A tyrosine on a surface loop of the target offers an aromatic face in a site otherwise rich in acidic and polar side chains. The target is a DUF866 domain-containing protein from Ascomycota, and its partner is a 64-residue minibinder with two helices joined by a loop. Every complex here is modeled, and every binding outcome is a prediction rather than a measurement.

Target sequence: MLALTLTAELNGVTDLRSDDTEANPFYYSFRVQCTSCRETHPNWVNISRFESHEQSGSRGEANFVWRCKNCKREHSASVRNPPATYPHSSPPQRRNIIEFDCRGLEFTEFKSEGDWLATGLESNTKFSGIDLSEGEWFDYDEKAGEEVSIKDVKWEIRRA

Starting binder: NPYHPQVQAVKAQERQVIQQINAQLAQEDEDLYQQLDELQAERRRLRKLEHRQDSLDFFKSVFQ

In silico complex, binder last:
């Protein structure tokens, strides 16, 4: 089991979460490495909990399937738990966002390419279209009359 | 905000390209990955324009 974890400084917002629905899925982007031969997939892979792909040999389905060209083995990853929200805390704490059952592969790096959602800490203002690809985000909370932000975004992949 | 529908259109195109890539599990189509990179860059550019326009619209509404 591998977990994508988040640590971030939330200012004026809470409940940070991926904008992830069946109609508009969030794709989690990873660097992937074969655990048998240590070959790295040449491109970022994009995994959605709403995609289902057949595995060879009648081994059922997984959210992501990759056949390593070097060792010829077929590998898979599947989402095990729904994505979690990241609450405001002081100081910021690391939390698991989403967990994967990885078979024959592991994730070595994550990048954020999708949209995130957050809620104004005391105002309940809804923020959408949050882009964390550069590790920070700034906006204005009109109801609270203050600037809000997400800063020092750190992604880590850990064994769960 | 005139950039909002443009952002949504590019996001939809990103999803379509990702779905094509994932449907070709044993094939690494470098043209599709290049297309995805270009769409992601355009989405980021449009997001910045969208945010700037939202800030201008808010400023106008406060100082009318």
């Amino acid at each position: 089991m591998l977990a994508l974890t988040l640590t971030a400084e939330l200012n004026g917002v809470t409940d940070l979460r991926s904008d992830d629905t069946e109609a508009n899925p969030f794709y989690y982007s990873f660097r992937v490495q074969c655990t048998s031969c240590r070959e790295t997939h040449p491109n970022w892979v994009n995994i959605s909990r709403f995609e289902s792909h057949e595995q060879s040999g009648s081994r059922g389905e997984a959210n992501f399937v990759w056949r390593c060209k070097n060792c010829k083995r077929e590998h898979s990853a599947s989402v095990r738990n729904p994505p979690a929200t990241y609450p405001h805390s002081s100081p910021p704490q690391r939390r698991n966002i989403i967990e994967f059952d990885c078979r024959g592969l592991e994730f070595t790096e994550f990048k954020s390419e999708g949209d995130w959602l957050a809620t104004g800490l005391e105002s309940n203002t809804k923020f959408s279209g949050i882009d964390l690809s550069e590790g920070e985000w700034f906006d204005y909370d009109e109801k609270a009359g203050e600037e809000v932000s997400i800063k020092d975004v750190k992604w880590e992949i850990r064994r769960a | 905000n005139p950039y909002h529908p443009q952002v949504q259109a590019v996001k939809a195109q990103e999803r379509q390209v990702i779905q094509q890539i994932n449907a070709q599990l044993a094939q690494e189509d470098e043209d599709l990955y290049q297309q995805l990179d270009e769409l992601q860059a355009e989405r980021r550019r449009l997001r910045k324009l969208e945010h700037r326009q939202d800030s201008l619209d808010f400023f106008k509404s406060v100082f009318q």

On the binder's first helix, Arg15 and Ile18 rest against that target tyrosine, Tyr27, while Asn22 hydrogen-bonds nearby. Glu28 in the binder's loop pairs with target Lys69. The second helix sets Arg43, Arg44, Arg47 and Lys48 against an acidic stretch formed by target Glu113, Asp115 and Glu134. Each round mutates the best design so far, initially the starting binder, and is judged against it.

Round 1 tries Tyr33→Arg + Gln40→Leu, which is predicted to diminish binding sharply. Both positions lie on the second helix, where Tyr33 touches target Asn43 and Gln40 touches target Glu113. The variant cannot be placed reliably on the target, so its contacts are unknown. Losing an aromatic ring or setting a nonpolar leucine beside a carboxylate could each be costly.

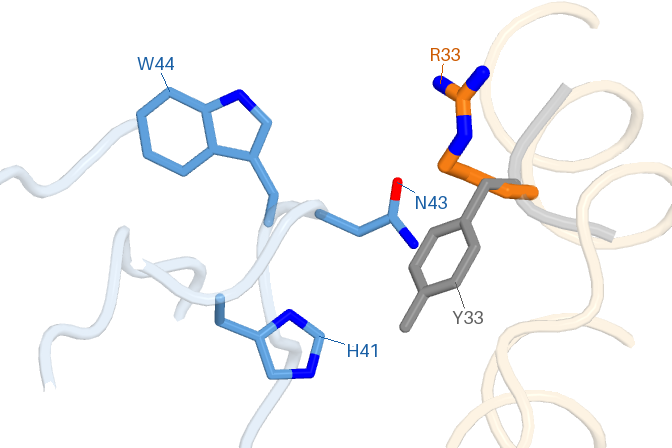
Tyr33→Arg is shown with the old side chain in gray, the new one in orange, and target His41, Asn43 and Trp44 in blue. Throughout, dashed lines are the polar contacts of just the one model drawn; a bond that most other predictions lack is treated as absent in the text.

In round 2, Ile18→Ser + Asn22→His is computed to be strongly unfavorable. Binder Ile18 ordinarily lies against target Tyr27 and Asn46, and binder Asn22 hydrogen-bonds to target Glu51 and the Asn46 backbone. No dependable pose emerges for the variant. Serine offers much less nonpolar surface, and histidine may not reproduce the amide's hydrogen-bond geometry.

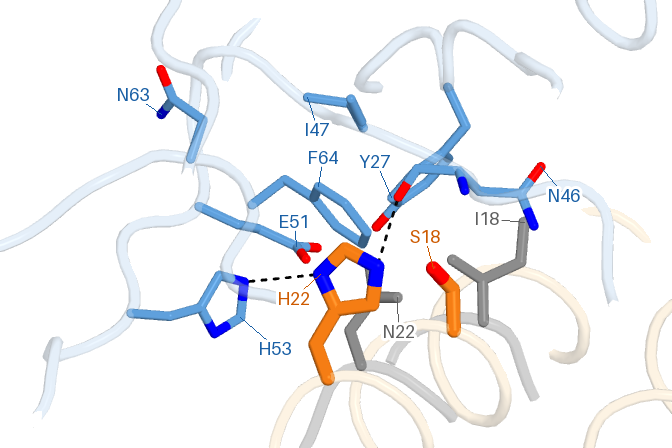
Ile18→Ser + Asn22→His is shown near target Tyr27, Asn46, Glu51 and Phe64.

Round 3, Arg47→Gln + Phe58→Asn, is predicted to diminish binding. On the second helix, Arg47 forms a salt bridge with target Asp115 and touches Gly129, whereas glutamine makes only a hydrogen bond to Asp115. Binder Phe58 lies against target Tyr140 and Glu142, and asparagine trades that packing for a hydrogen bond to Glu142. Binder Arg44 gains polar contacts, but the loop's salt bridge to target Lys69 disappears. The new interactions apparently do not repay the lost charge pairing and packing.

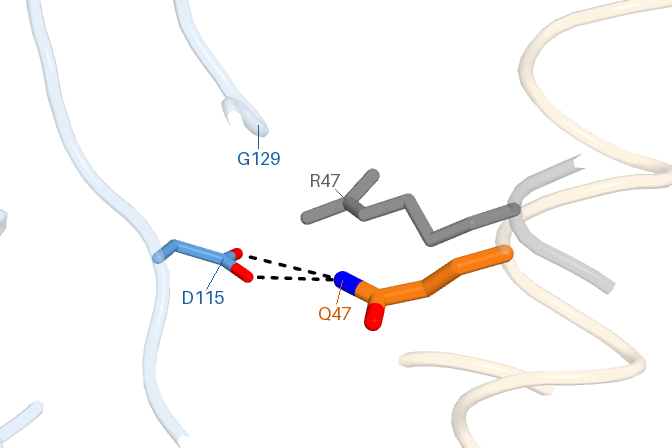
Arg47→Gln is shown beside target Asp115 and Gly129.

Ile18→Met + Glu28→Ser, in round 4, is computed to be unfavorable. Methionine still reaches target Tyr27 and Asn46. Serine, however, keeps neither the glutamate's contact with target Pro42 nor its salt bridge to Lys69, and binder Glu30 loses its hydrogen bond to target Asn43. The loop looks like the source of the loss, although a more flexible side chain at position 18 may contribute.

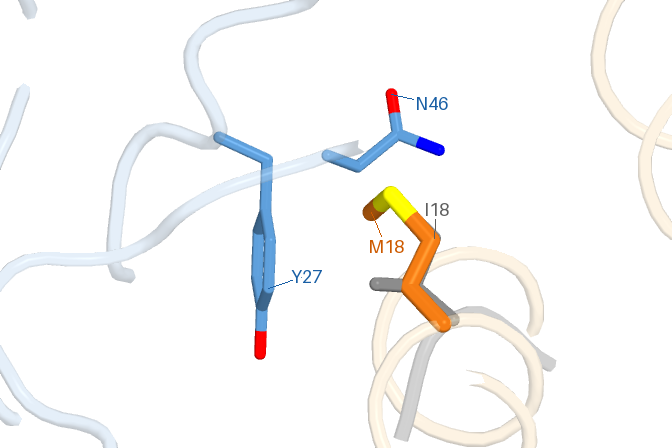
Ile18→Met is shown against target Tyr27 and Asn46.

For round 5, Ile18→Glu + Tyr33→Phe is predicted to diminish binding greatly. The model gives no trustworthy placement. Glutamate brings a charge to where isoleucine covers target Tyr27, and phenylalanine removes a hydroxyl near target Asn43. The cost of stripping water from a carboxylate is one plausible reason, but the missing hydroxyl may matter too.

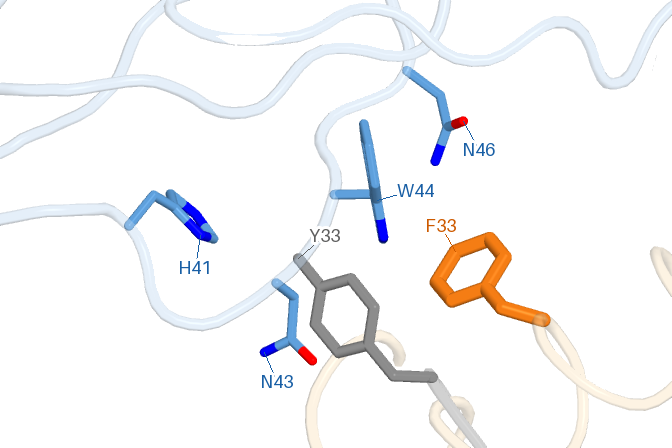
Tyr33→Phe is overlaid on the earlier design's pose, beside target His41, Asn43, Trp44 and Asn46.

Round 6 combines Ile18→Val + Arg44→Pro and is computed to be highly unfavorable. Valine shortens the side chain facing target Tyr27. Proline cannot make arginine's salt bridge to target Glu113, and it lacks the backbone amide hydrogen that a helix relies on. Disruption of the second helix is a reasonable inference, though there is no reliable complex to confirm it.

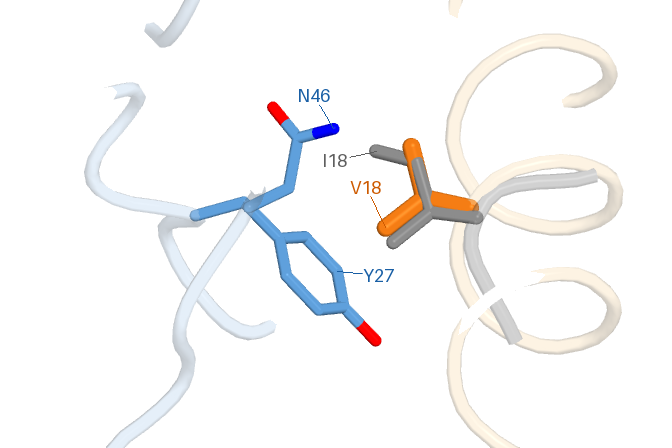
Ile18→Val is shown with target Tyr27 and Asn46.

In round 7, Glu28→Gln + Leu36→Ala is predicted to diminish binding severely. Glutamine removes the charge that pairs with target Lys69. Leu36, on the binder's second helix, only grazes target Asn46, so any cost of trimming it may lie in the binder's own packing. The variant's position on the target is uncertain, and the old contacts do not readily explain so large a drop.

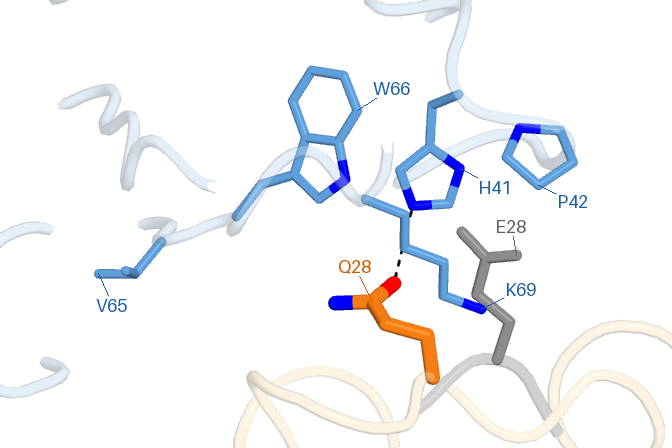
Glu28→Gln is shown among target His41, Pro42, Trp66 and Lys69.

Round 8 tries Gln19→His + Ser55→Leu, which is predicted to boost binding. On the first helix, Gln19 brushes target Tyr27 and Glu51, and histidine just reaches Glu51. On the second, Ser55 has no lasting contact, while leucine lightly touches target Asp139. Such marginal contacts explain little, though leucine's greater preference for helices may help. This variant becomes the best design so far, and both mutations carry forward.

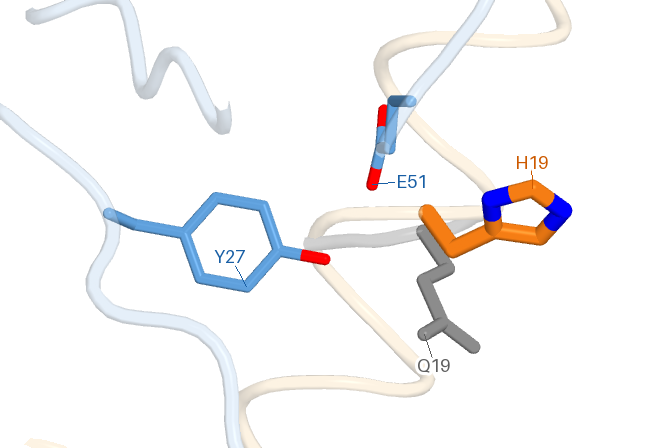
Gln19→His is shown beside target Tyr27 and Glu51.

Tyr33→Ser + Leu36→Thr, in round 9, is computed to be very unfavorable. The original side chains lie by target Asn43 and Asn46, respectively, and the variant has no well-defined bound arrangement. Both replacements are smaller and more polar, so they may remove packing that holds this part of the second helix in place.

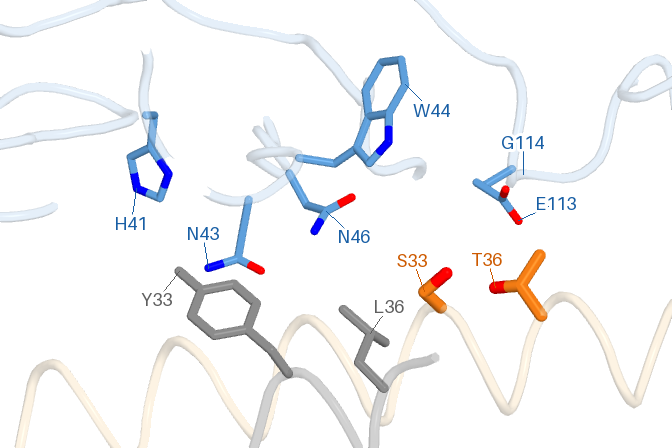
Tyr33→Ser + Leu36→Thr is overlaid on the earlier design's pose, near target His41, Asn43, Trp44 and Asn46.

Round 10, Ile18→Thr + Asn22→Leu, is predicted to diminish binding steeply. Threonine offers less nonpolar surface to target Tyr27, and leucine's side chain cannot hydrogen-bond to target Glu51 or the Asn46 backbone. Either loss could be responsible, and the modeled pose is too uncertain to show new contacts.

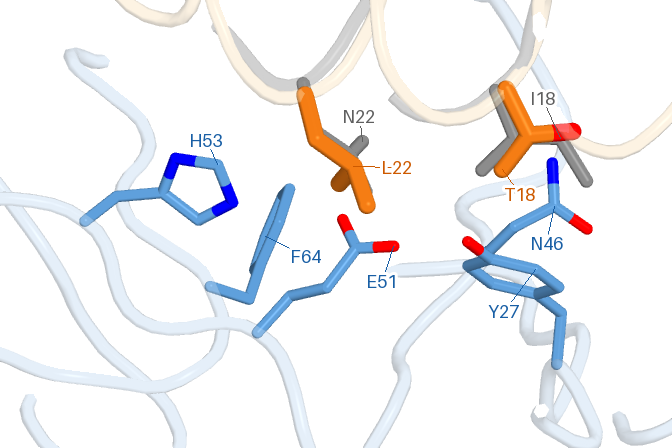
Ile18→Thr + Asn22→Leu is shown with target Tyr27, Asn46, Glu51 and Phe64.

In round 11, Asn22→Glu + Arg47→Tyr is computed to be strongly unfavorable. Glutamate keeps the hydrogen bond to the target's Asn46 backbone and touches Phe64, but loses the bond to Glu51. Tyrosine hydrogen-bonds to target Asp115 and lies against it and Asp131, replacing a salt bridge. The likely problem is charge: the binder gains an acid near target Glu51 and loses a base opposite Asp115.

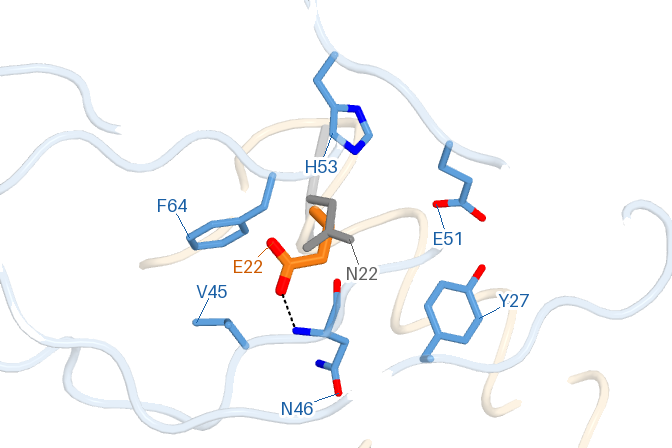
Asn22→Glu is shown among target Asn46, Glu51, His53 and Phe64.

Round 12 brings Asn22→Arg + Leu25→Pro, and predicted binding is about unchanged. Arginine gives up the target's Asn46 backbone for that of Asn63 and forms a salt bridge with Glu51. Loop residue Leu25 has no stable contact in the best design so far, whereas proline touches target His53. Binder Arg15 also shifts, leaving its hydrogen bond with target Asn24 for Ala23 and Glu51. Position 22 can thus hold a large side chain in this pairing, perhaps because its charge complements the target. Neither mutation is kept.

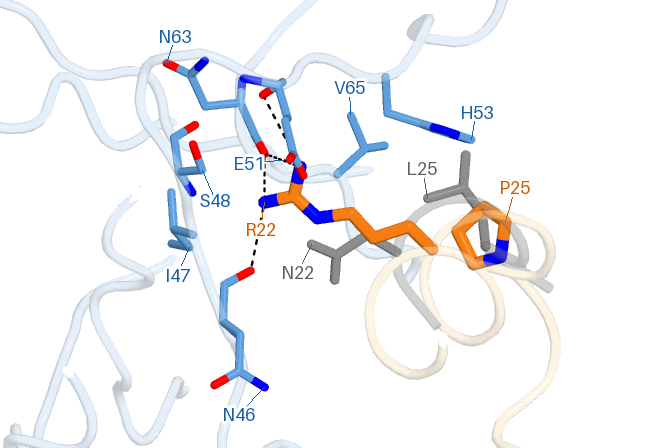
Asn22→Arg + Leu25→Pro is shown near target Asn46, Glu51, His53 and Asn63.

Phe58→Ile + Ser61→Arg, in round 13, is computed to be favorable. Near the end of the second helix, isoleucine preserves phenylalanine's contacts with target Tyr140 and Glu142. Binder Ser61 has no regular partner, but arginine reaches target Glu142 to form a salt bridge, and binder Leu55 now settles against target Asp139. The added charge pair is an appealing explanation, although neither mutation is tested alone. Both join the best design so far.

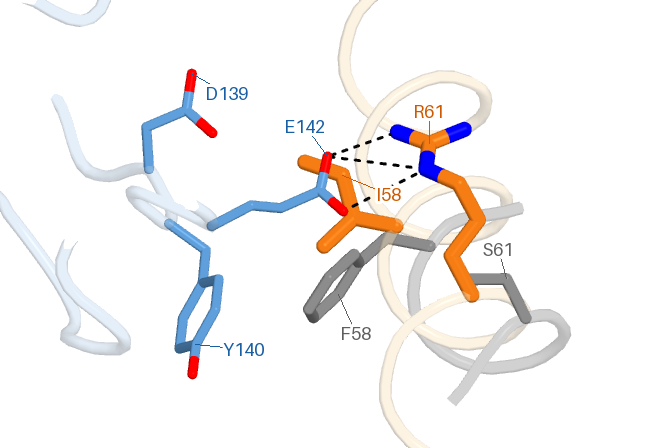
Phe58→Ile + Ser61→Arg is shown beside target Asp139, Tyr140 and Glu142.

Round 14, Lys48→Leu + Arg61→Lys, is computed to be roughly neutral. Lysine at position 61 maintains the salt bridge to target Glu142. Leucine at 48 loses the bridge to target Glu134 and finds no replacement, while binder Leu25 gains contacts with target Arg67 and Glu74. The Glu134 bridge may be dispensable, or the loop contacts may offset its loss. The best design so far retains Lys48 and Arg61.

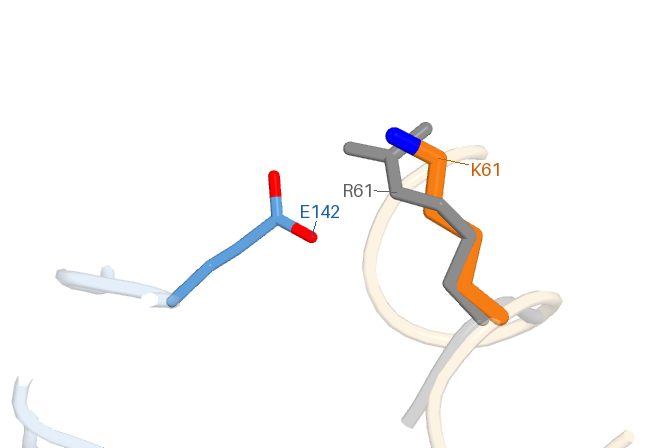
Arg61→Lys is shown with target Glu142.

In round 15, Gln27→Arg + Ile58→Arg is predicted to diminish binding. In the binder's loop, Gln27 lies against target Phe64 and Trp66 and hydrogen-bonds to the Val65 backbone, and arginine keeps none of this. At position 58, arginine forms a salt bridge with target Asp139 and still touches Glu142, but leaves Tyr140, which binder Val62 now contacts. Extra positive charge apparently does not make up for the lost fit, even on an acidic surface.

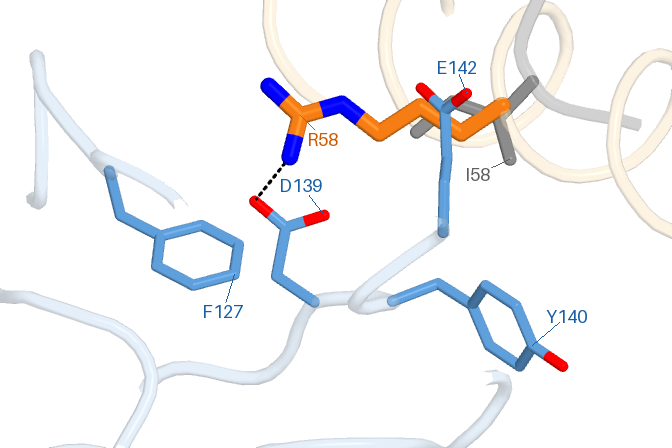
Ile58→Arg is shown among target Phe127, Asp139, Tyr140 and Glu142.

Round 16 tries Leu25→Gly + Glu28→Asp, which is predicted to boost binding. Where leucine has no persistent contact, glycine makes a backbone-to-backbone hydrogen bond with target Arg67. Aspartate gives up glutamate's contact with target Lys69 to touch Pro42 and hydrogen-bond to Asn43. Binder Ala26 gains a backbone hydrogen bond to target His41, and both it and Asn22 now touch target Phe64. In exchange, binder Gln27 and Glu30 lose their hydrogen bonds to target Val65 and Asn43. Glycine's flexibility and the shorter acid may together let the loop sit closer, and both are kept.

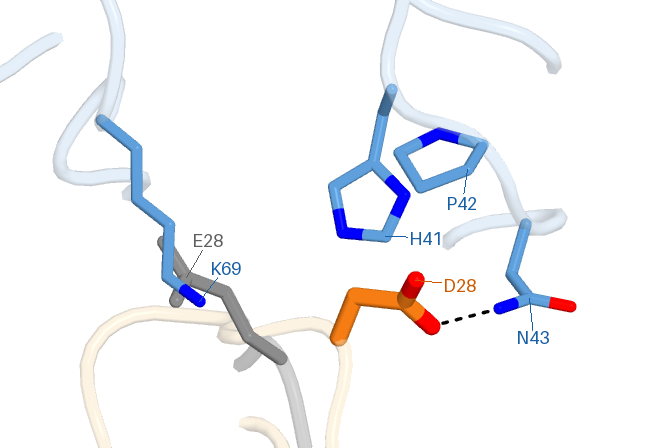
Glu28→Asp is shown beside target His41, Pro42, Asn43 and Lys69.

The best design overall carries Gln19→His + Leu25→Gly + Glu28→Asp + Ser55→Leu + Phe58→Ile + Ser61→Arg. Together these are predicted to boost binding greatly over the start, and the interface is modeled with confidence.

Final binder: NPYHPQVQAVKAQERQVIHQINAQGAQDDEDLYQQLDELQAERRRLRKLEHRQDLLDIFKRVFQ

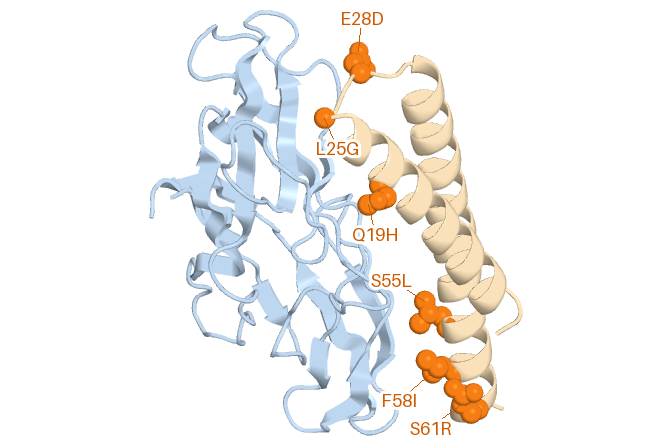
The final complex shows the target in pale blue and the binder in pale orange, with side chains that differ from the start as orange spheres.

The predictions favor a binder that engages the target with both helices and the loop. On the first helix, they favor nonpolar Ile18 against target Tyr27, alongside Arg15, with the hydrogen-bonding His19 and Asn22 facing target Glu51. In the loop, they favor Gly25 together with Asp28, allowing backbone hydrogen bonds to target Arg67 and His41, with Gln27 retained.

On the second helix, the favored design keeps aromatic Tyr33 by target His41, Asn43 and Trp44. Basic side chains meet the target's acids, with binder Arg43 and Arg44 at Glu113, Arg47 at Asp115, and arginine or lysine at position 61 opposite Glu142. Nonpolar Leu55 and Ile58 cover target Asp139 and Tyr140.

Because the mutations come in pairs, the cautions about single positions are inferences. The predictions argue against polar residues at binder position 18, an acidic or nonpolar residue at 22, replacing Tyr33, shrinking Leu36, placing proline within the second helix, removing the charge at 47, and trading the packing at 27 and 58 for extra charge.